The target is cathepsin E, an aspartic protease from the liver fluke Clonorchis sinensis. The site is a patch of strands and neighbouring loops, mixing hydrophobic and charged side chains, and the binder is a nanobody.

Target sequence: MLGVYNPRVNLPAFGDGHLGLGHPDVERKLTDFSILDVMSSNNMINYKRFTLFCVCSTHRNNLEPDARIVFGSHASVNPRAFHMVPLVAFRGSWKLHILSLGTPTGPISQRLLVGMLDSTSWLSKLSVAHAETVNTGLGAQKSGNLYVVDCNRMDQMPILRIALDGAQFDLHPRAYIQQDVVEGRMRCFSSIVPDPAVKSGGMILGMTFMEHFIITFDQQQRKMGFQQRVC

Starting nanobody: QVQLQESGGGLVQAGGSLRLSCAASAAISDDSSMGWYRQAPGKERAAAAAAFGDGSTAAADSVKGRFTISRDNAKNTVYLQMNSLKPEDTAVYYCAAFGVWDDEDDYWGQGTQVTVSS

Backbone model:
Amino acid sequence: MLGVYNPRVNLPAFGDGHLGLGHPDVERKLTDFSILDVMSSNNMINYKRFTLFCVCSTHRNNLEPDARIVFGSHASVNPRAFHMVPLVAFRGSWKLHILSLGTPTGPISQRLLVGMLDSTSWLSKLSVAHAETVNTGLGAQKSGNLYVVDCNRMDQMPILRIALDGAQFDLHPRAYIQQDVVEGRMRCFSSIVPDPAVKSGGMILGMTFMEHFIITFDQQQRKMGFQQRVC
Amino acid sequence: QVQLQESGGGLVQAGGSLRLSCAASAAISDDSSMGWYRQAPGKERAAAAAAFGDGSTAAADSVKGRFTISRDNAKNTVYLQMNSLKPEDTAVYYCAAFGVWDDEDDYWGQGTQVTVSS
Repeated sequence: MLGVYNPRVNLPAFGDGHLGLGHPDVERKLTDFSILDVMSSNNMINYKRFTLFCVCSTHRNNLEPDARIVFGSHASVNPRAFHMVPLVAFRGSWKLHILSLGTPTGPISQRLLVGMLDSTSWLSKLSVAHAETVNTGLGAQKSGNLYVVDCNRMDQMPILRIALDGAQFDLHPRAYIQQDVVEGRMRCFSSIVPDPAVKSGGMILGMTFMEHFIITFDQQQRKMGFQQRVC
Repeated sequence: QVQLQESGGGLVQAGGSLRLSCAASAAISDDSSMGWYRQAPGKERAAAAAAFGDGSTAAADSVKGRFTISRDNAKNTVYLQMNSLKPEDTAVYYCAAFGVWDDEDDYWGQGTQVTVSS
């Protein structure tokens, strides 16, 4: 067994298993921690950790099958390559603190957030009010449910700086701006969208965020690790 | 409706200490943060420190090592111990409780003034 047993867990599409990285609720809480506990108890892994390598969705290439998940300690995963941040350990959920969202010139928001990785969400989500503050501070303009930018000026948008507890990451506009074609026109919009179900202390980090990192989930040390990559 | 009541602000000399308290009128979800935000003159309100029901905490870099937050779930109270105070710490300090999900609400206190003199 490749160490995944969970019919109730929402996971990225990879391998022959699923791990719940989504929004915690009563029915889904602690499932990811349960699988590592079961694998460890059956001597299938020597360390309660998994590392996620997502497929780059914005540059998807069906000839690049590099999505994978690695359980336990393994030579292909170098722990020193990760910036480790403490886990907000609420009932085994994979949550972390986000200290600020902003740019290299300064924060747009210094609200302390609980960030949660959700592999079932394409986009990242903030409360309605906070999404507006962040997106307008980045220079995007509200258009219905989205915050849009002029595609011709996309590369002139600022770097998005995300500060975590003990780590900081800079996302260039191509990493946080999505592009699609609607009615024959190119549309460019922020990957951070408003969601009324998200309160002012929360943030959902979706696949458009996760694809820019190799992410290790370390239950043993109660930490999450991030290694930024180029998609 | 949950109400947040701050206490413990005031005037203190640089290098001194203060302890802020914030009592909630009812229990706050374990998933919600309870913490302190501050607004210095001419600046936007920014987070100082927060505590969660599981005992985990987070603090802004500007106060890390000087401010210690603790949460007493039995009393629905959060405390901010502020040590080695600097004039830059002068601000109105607001207690806040922020939810994460749709079944959790946000609450703000009225604020308490902290003034650190040279």

Residues are numbered sequentially along each chain, not by an antibody scheme. All structures and binding outcomes here are computed, not measured. Each mutant is built on the working design, the best so far, and compared with it.

## Mutant 1: Asp31 and Phe98

Is predicted binding lower or higher after D31L/F98Y? Much lower. In the starting design, the binder's Asp31 in CDR1 lies against target Phe90 and forms a salt bridge with Lys95, while its Phe98 in CDR3 rests on target Arg111. Leucine cannot keep that bridge, which may matter, but the mutant has no reliable pose to check.

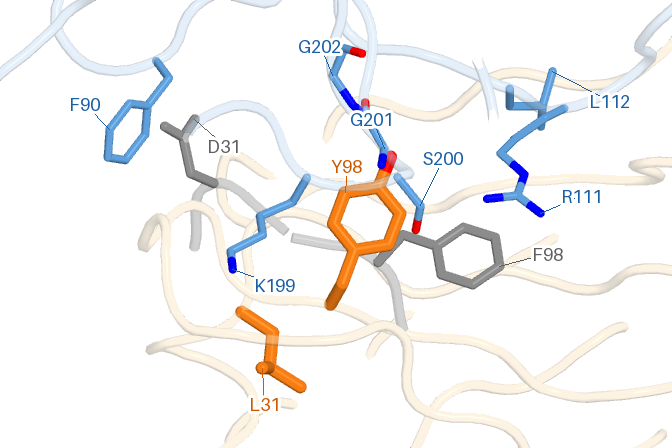
D31L/F98Y near target Phe90 and Arg111, with old side chains gray, new ones orange and target residues blue. The close-ups each come from a single predicted structure, whose polar contacts are dashed; the text counts only contacts that most of the models share.

## Mutant 2: Along CDR2

In the model, does D54N/T57S/A58E/A59I tighten or loosen the complex? It loosens it. Before mutation, the binder's Asp54 hydrogen-bonds to the backbone of target Ala89, and its Ala58 sits against target His97. Glutamate may be too long for that spot, though the mutant's placement is too uncertain to say.

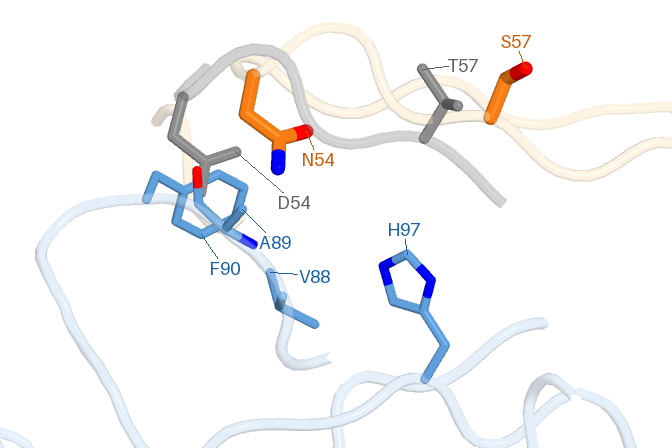
D54N and T57S near target Ala89, Phe90 and His97.

## Mutant 3: Across CDR3

If only gains in predicted binding count, does F98N/V100G/D103T/E104D qualify? It does; modelled binding goes up, and this becomes the working design.

The pose shifts. The binder's Glu104 only grazed target Lys199, whereas the shorter Asp104 forms a salt bridge with it and hydrogen-bonds to the side chain and backbone of Ser200. Binder Gly100 gives up valine's hold on target Val114, and binder Trp101 now reaches Val114 and Met203. Asn98 keeps the contact with target Arg111, and Thr103 brushes Lys199.

The new contacts appear to outweigh lost hydrogen bonds from the binder's Gly99, Val100 and Asp106, although no single mutation can take the credit.

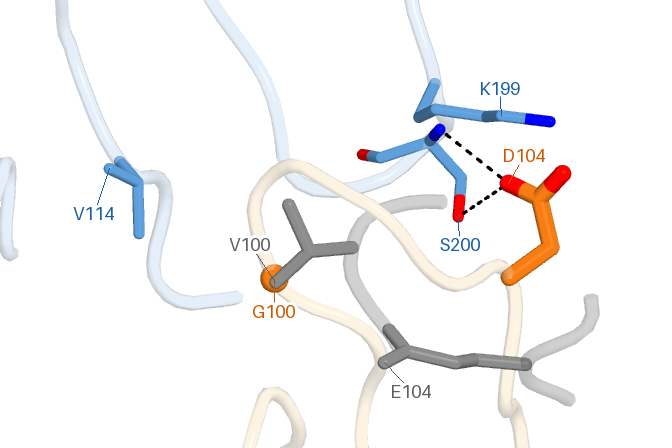
V100G and E104D with target Val114, Lys199 and Ser200.

## Mutant 4: Ala59 and CDR3

Is the effect of A59I/G100Q/W101R/D104P on predicted affinity positive, negative or null? Strongly negative. The binder's Trp101 normally lies among target Lys95, Val114, Met116, Gly202 and Met203. Arginine would bring positive charge to this largely hydrophobic patch, and proline cannot reproduce Asp104's polar bonds. Either could explain why no dependable pose emerges.

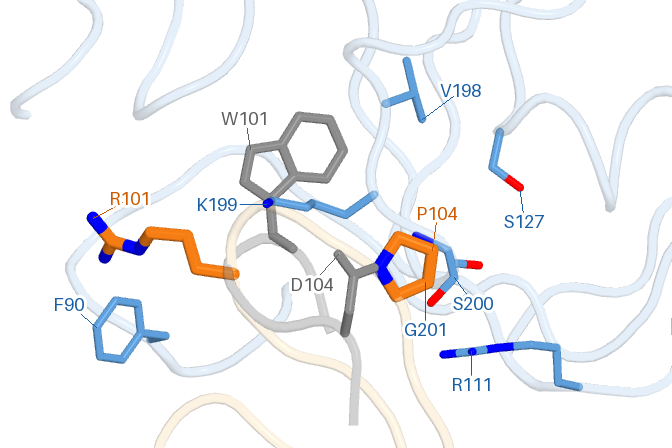
W101R and D104P near target Phe90, Arg111, Lys199 and Ser200.

## Mutant 5: Two loops

Is F52H/D54W/N98Q/D104R predicted to bind more tightly than the working design? No; it is far weaker in the model, with no settled pose. Arginine at binder position 104 would face target Lys199 with a like charge. The mutant also alters the CDR2 ring touching target His97 and adds bulk at 54, so repulsion is only one candidate.

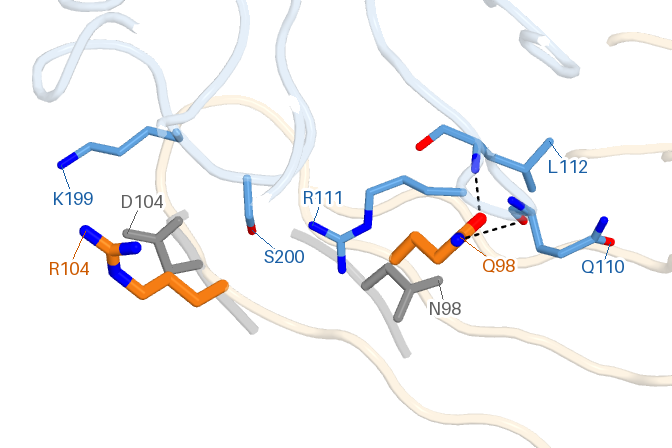
D104R and N98Q near target Arg111, Lys199 and Ser200.

## Mutant 6: Two aspartates

How does D54V/D104H rank against the working design in predicted binding? Far below it. The binder's Asp54 only skims target Ala89 and Phe90, while its Asp104 is closely bonded to Lys199 and Ser200. Losing the latter seems the likelier cause, but the mutant cannot be placed reliably.

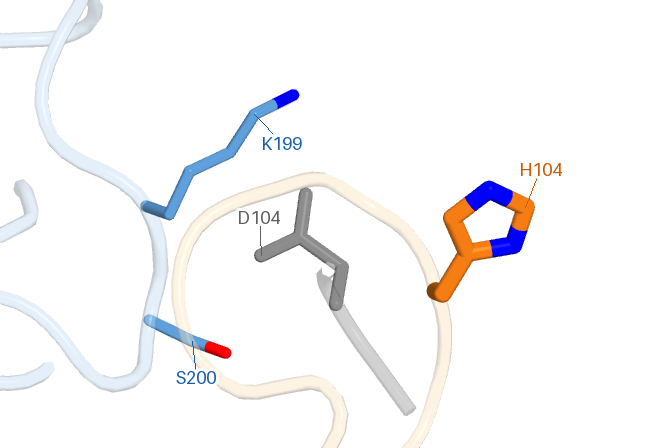
D104H beside target Lys199 and Ser200.

## Mutant 7: Ala50 and Trp101

Is modelled binding lower or higher after A50I/W101Y? Much lower, and the pose is unresolved. Tyrosine is aromatic but smaller and more polar than tryptophan, so it may cover target Val114, Met116 and Met203 poorly. Alternatively, isoleucine may crowd CDR2 where the binder's Ala50 just reaches target Leu112.

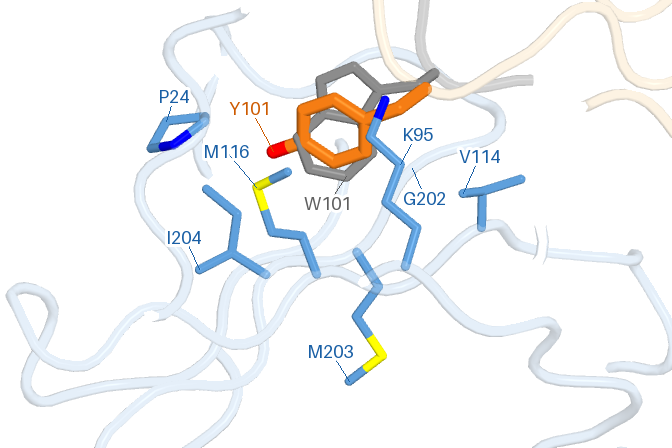
W101Y among target Lys95, Val114, Met116 and Met203.

## Mutant 8: Positions 54, 59, 98 and 104

Does D54I/A59K/N98Y/D104L tighten or loosen the computed complex? It loosens it greatly, leaving no trustworthy pose. Leucine at binder position 104 resembles aspartate in shape but offers no polar group to target Lys199 or Ser200. Tyrosine at 98, near target Arg111, has now accompanied two large losses, though never alone.

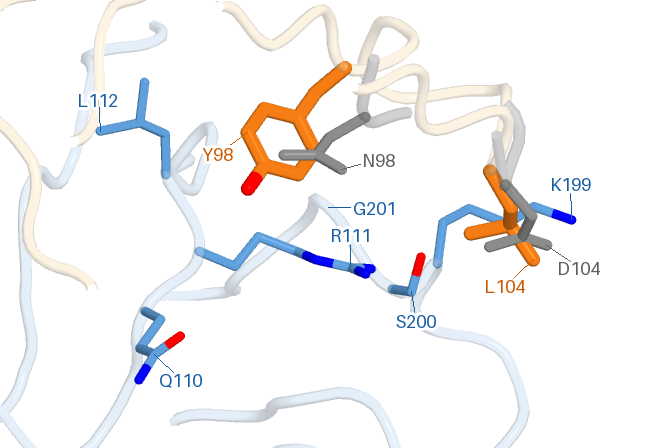
D104L and N98Y near target Arg111, Lys199 and Ser200.

## Mutant 9: Thr57 and CDR3

Does T57S/N98E/D102S/D104E qualify as a predicted improvement? It doesn't; modelled binding falls steeply. Glutamate keeps the charge at binder position 104, but in the starting design it made only slight contact with target Lys199. Side-chain length may therefore matter, although three other mutations and an uncertain pose leave this open.

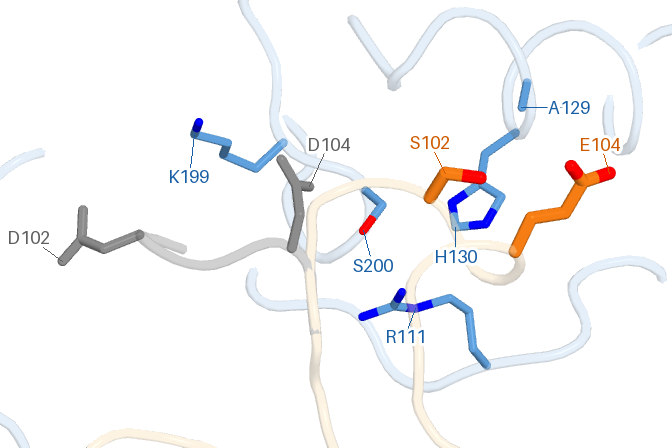
D104E and D102S near target Arg111, Lys199 and Ser200.

## Mutant 10: Thr57 and Gly100

What effect does T57S/G100D have on predicted affinity? A negative one. The binder's new Asp100 presses against target Val114, its Trp101 loses that contact, and its Asp104 loses both hydrogen bonds to Ser200. Trp101 picks up target Val198 and Ile204, while Ser57 remains marginal. A side chain at 100 probably displaces the loop, and a carboxylate is a poor partner for valine.

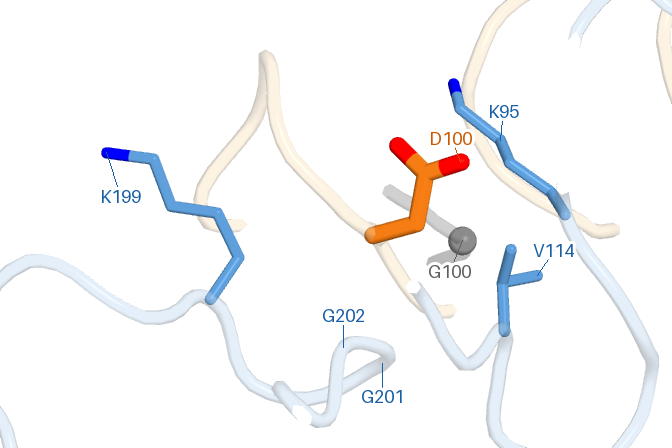
G100D among target Val114, Lys199, Gly201 and Gly202.

## Mutant 11: Ala59 and the CDR3 loop

Is A59F/G99S/D102Q/T103H expected to bind more tightly? No; predicted binding is far weaker, with no clear pose. The backbone of binder Gly99 hydrogen-bonds to target Arg111, and serine might restrict that geometry. The other three positions make only glancing contacts, which explain little.

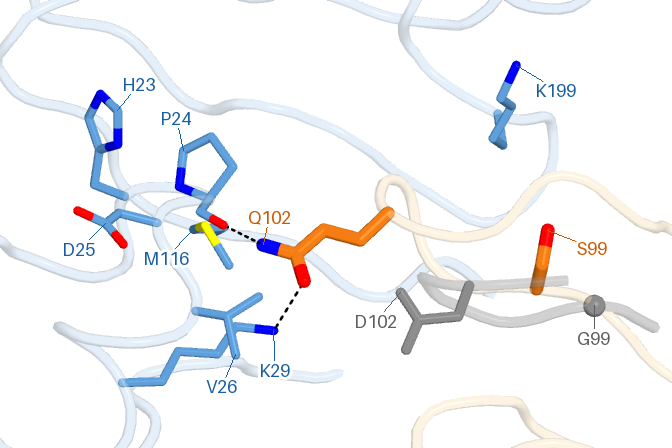
G99S and D102Q near target Pro24, Met116 and Lys199.

## Mutant 12: Ala50 and Ser56

Where does A50S/S56R rank in modelled binding? About level with the working design, which is retained. Both CDR2 positions engage more fully: Ser50 with target Leu112, and Arg56 with Pro86 and His97. However, binder Ala58 leaves His97, and framework Lys64 loses its salt bridge to target Asp165. The gains and losses seem to cancel.

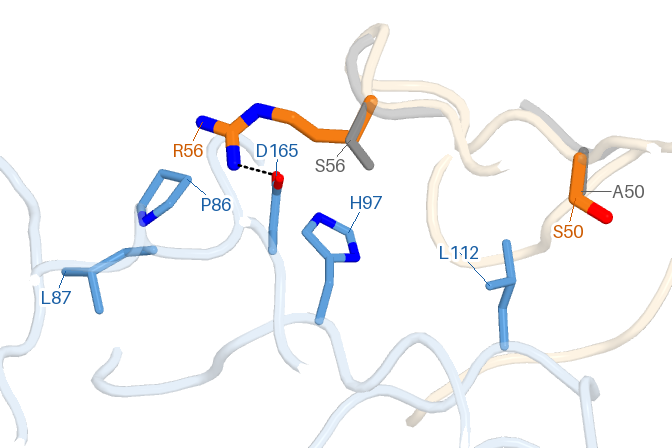
S56R and A50S with target Pro86, His97 and Leu112.

## Mutant 13: Gly99 and Asp104

Is predicted binding lower or higher after G99N/D104M? Much lower. Methionine cannot replace the binder aspartate's bonds to target Lys199 and Ser200, and asparagine may hinder the backbone contact with Arg111. Without a credible pose, the two effects cannot be separated.

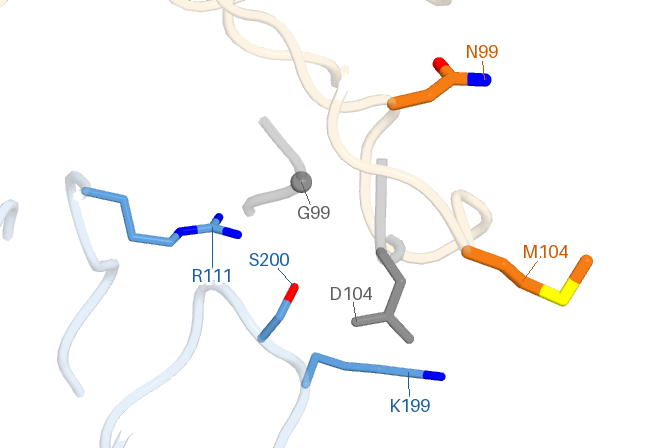
D104M and G99N near target Arg111, Lys199 and Ser200.

## Mutant 14: Ser32 and Phe52

In the model, does S32L/F52A tighten or loosen the complex? It tightens it greatly, and this becomes the working design.

The binder's Phe52 lay against target His97, whereas Ala52 meets Val88. His97 now hydrogen-bonds to binder Ser33 and contacts Ala50, and framework Ala47 reaches target Leu99. Removing the ring plausibly lets the binder settle closer. Leu32 has no lasting target contact, but could help by shaping CDR1. Binder Asp104 loses its salt bridge to Lys199 while keeping its hydrogen bonds to Ser200.

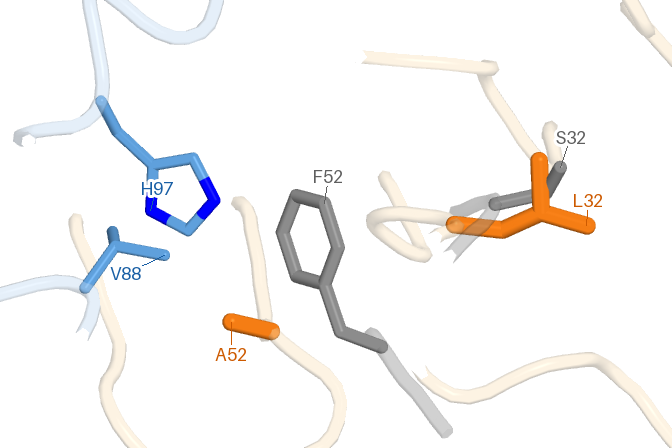
F52A and S32L with target Val88 and His97.

## What the target wants

The best design overall carries S32L/F52A/F98N/V100G/D103T/E104D. It has a confidently modelled interface and is predicted to bind far better than the start.

Final nanobody: QVQLQESGGGLVQAGGSLRLSCAASAAISDDLSMGWYRQAPGKERAAAAAAAGDGSTAAADSVKGRFTISRDNAKNTVYLQMNSLKPEDTAVYYCAANGGWDTDDDYWGQGTQVTVSS

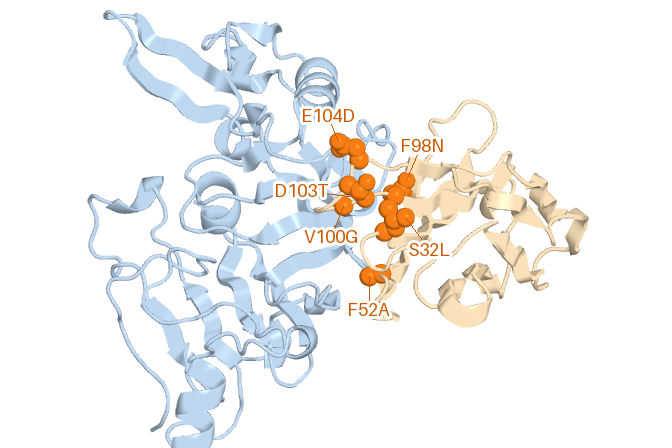
The final complex, with the target pale blue, the binder pale orange and side chains that differ from the start as orange spheres.

In the binder's CDR3, the predictions favor tryptophan at 101 to cover target Val114, Met116, Met203 and Ile204. They favor glycines at 99 and 100, whose backbones bond to target Arg111 and Gly202, and a short aspartate at 104 for Ser200.

Around target Val88, His97 and Leu99, they favor small binder side chains: Ser33 and alanines at 47, 50, 52 and 58, with serine also tolerated at 50. Framework Tyr37 lies along target Gln110 to Leu112. Salt bridges complete the interface, joining the binder's Asp54, Asp102, Asp106 and Lys64 to target Arg222, Arg91, Arg111 and Asp165, respectively.

The predictions disfavor replacing Trp101 or Asp104, adding side chains at 99 or 100, and enlarging Ala59. Since every mutant combines mutations, these are patterns across designs rather than isolated effects.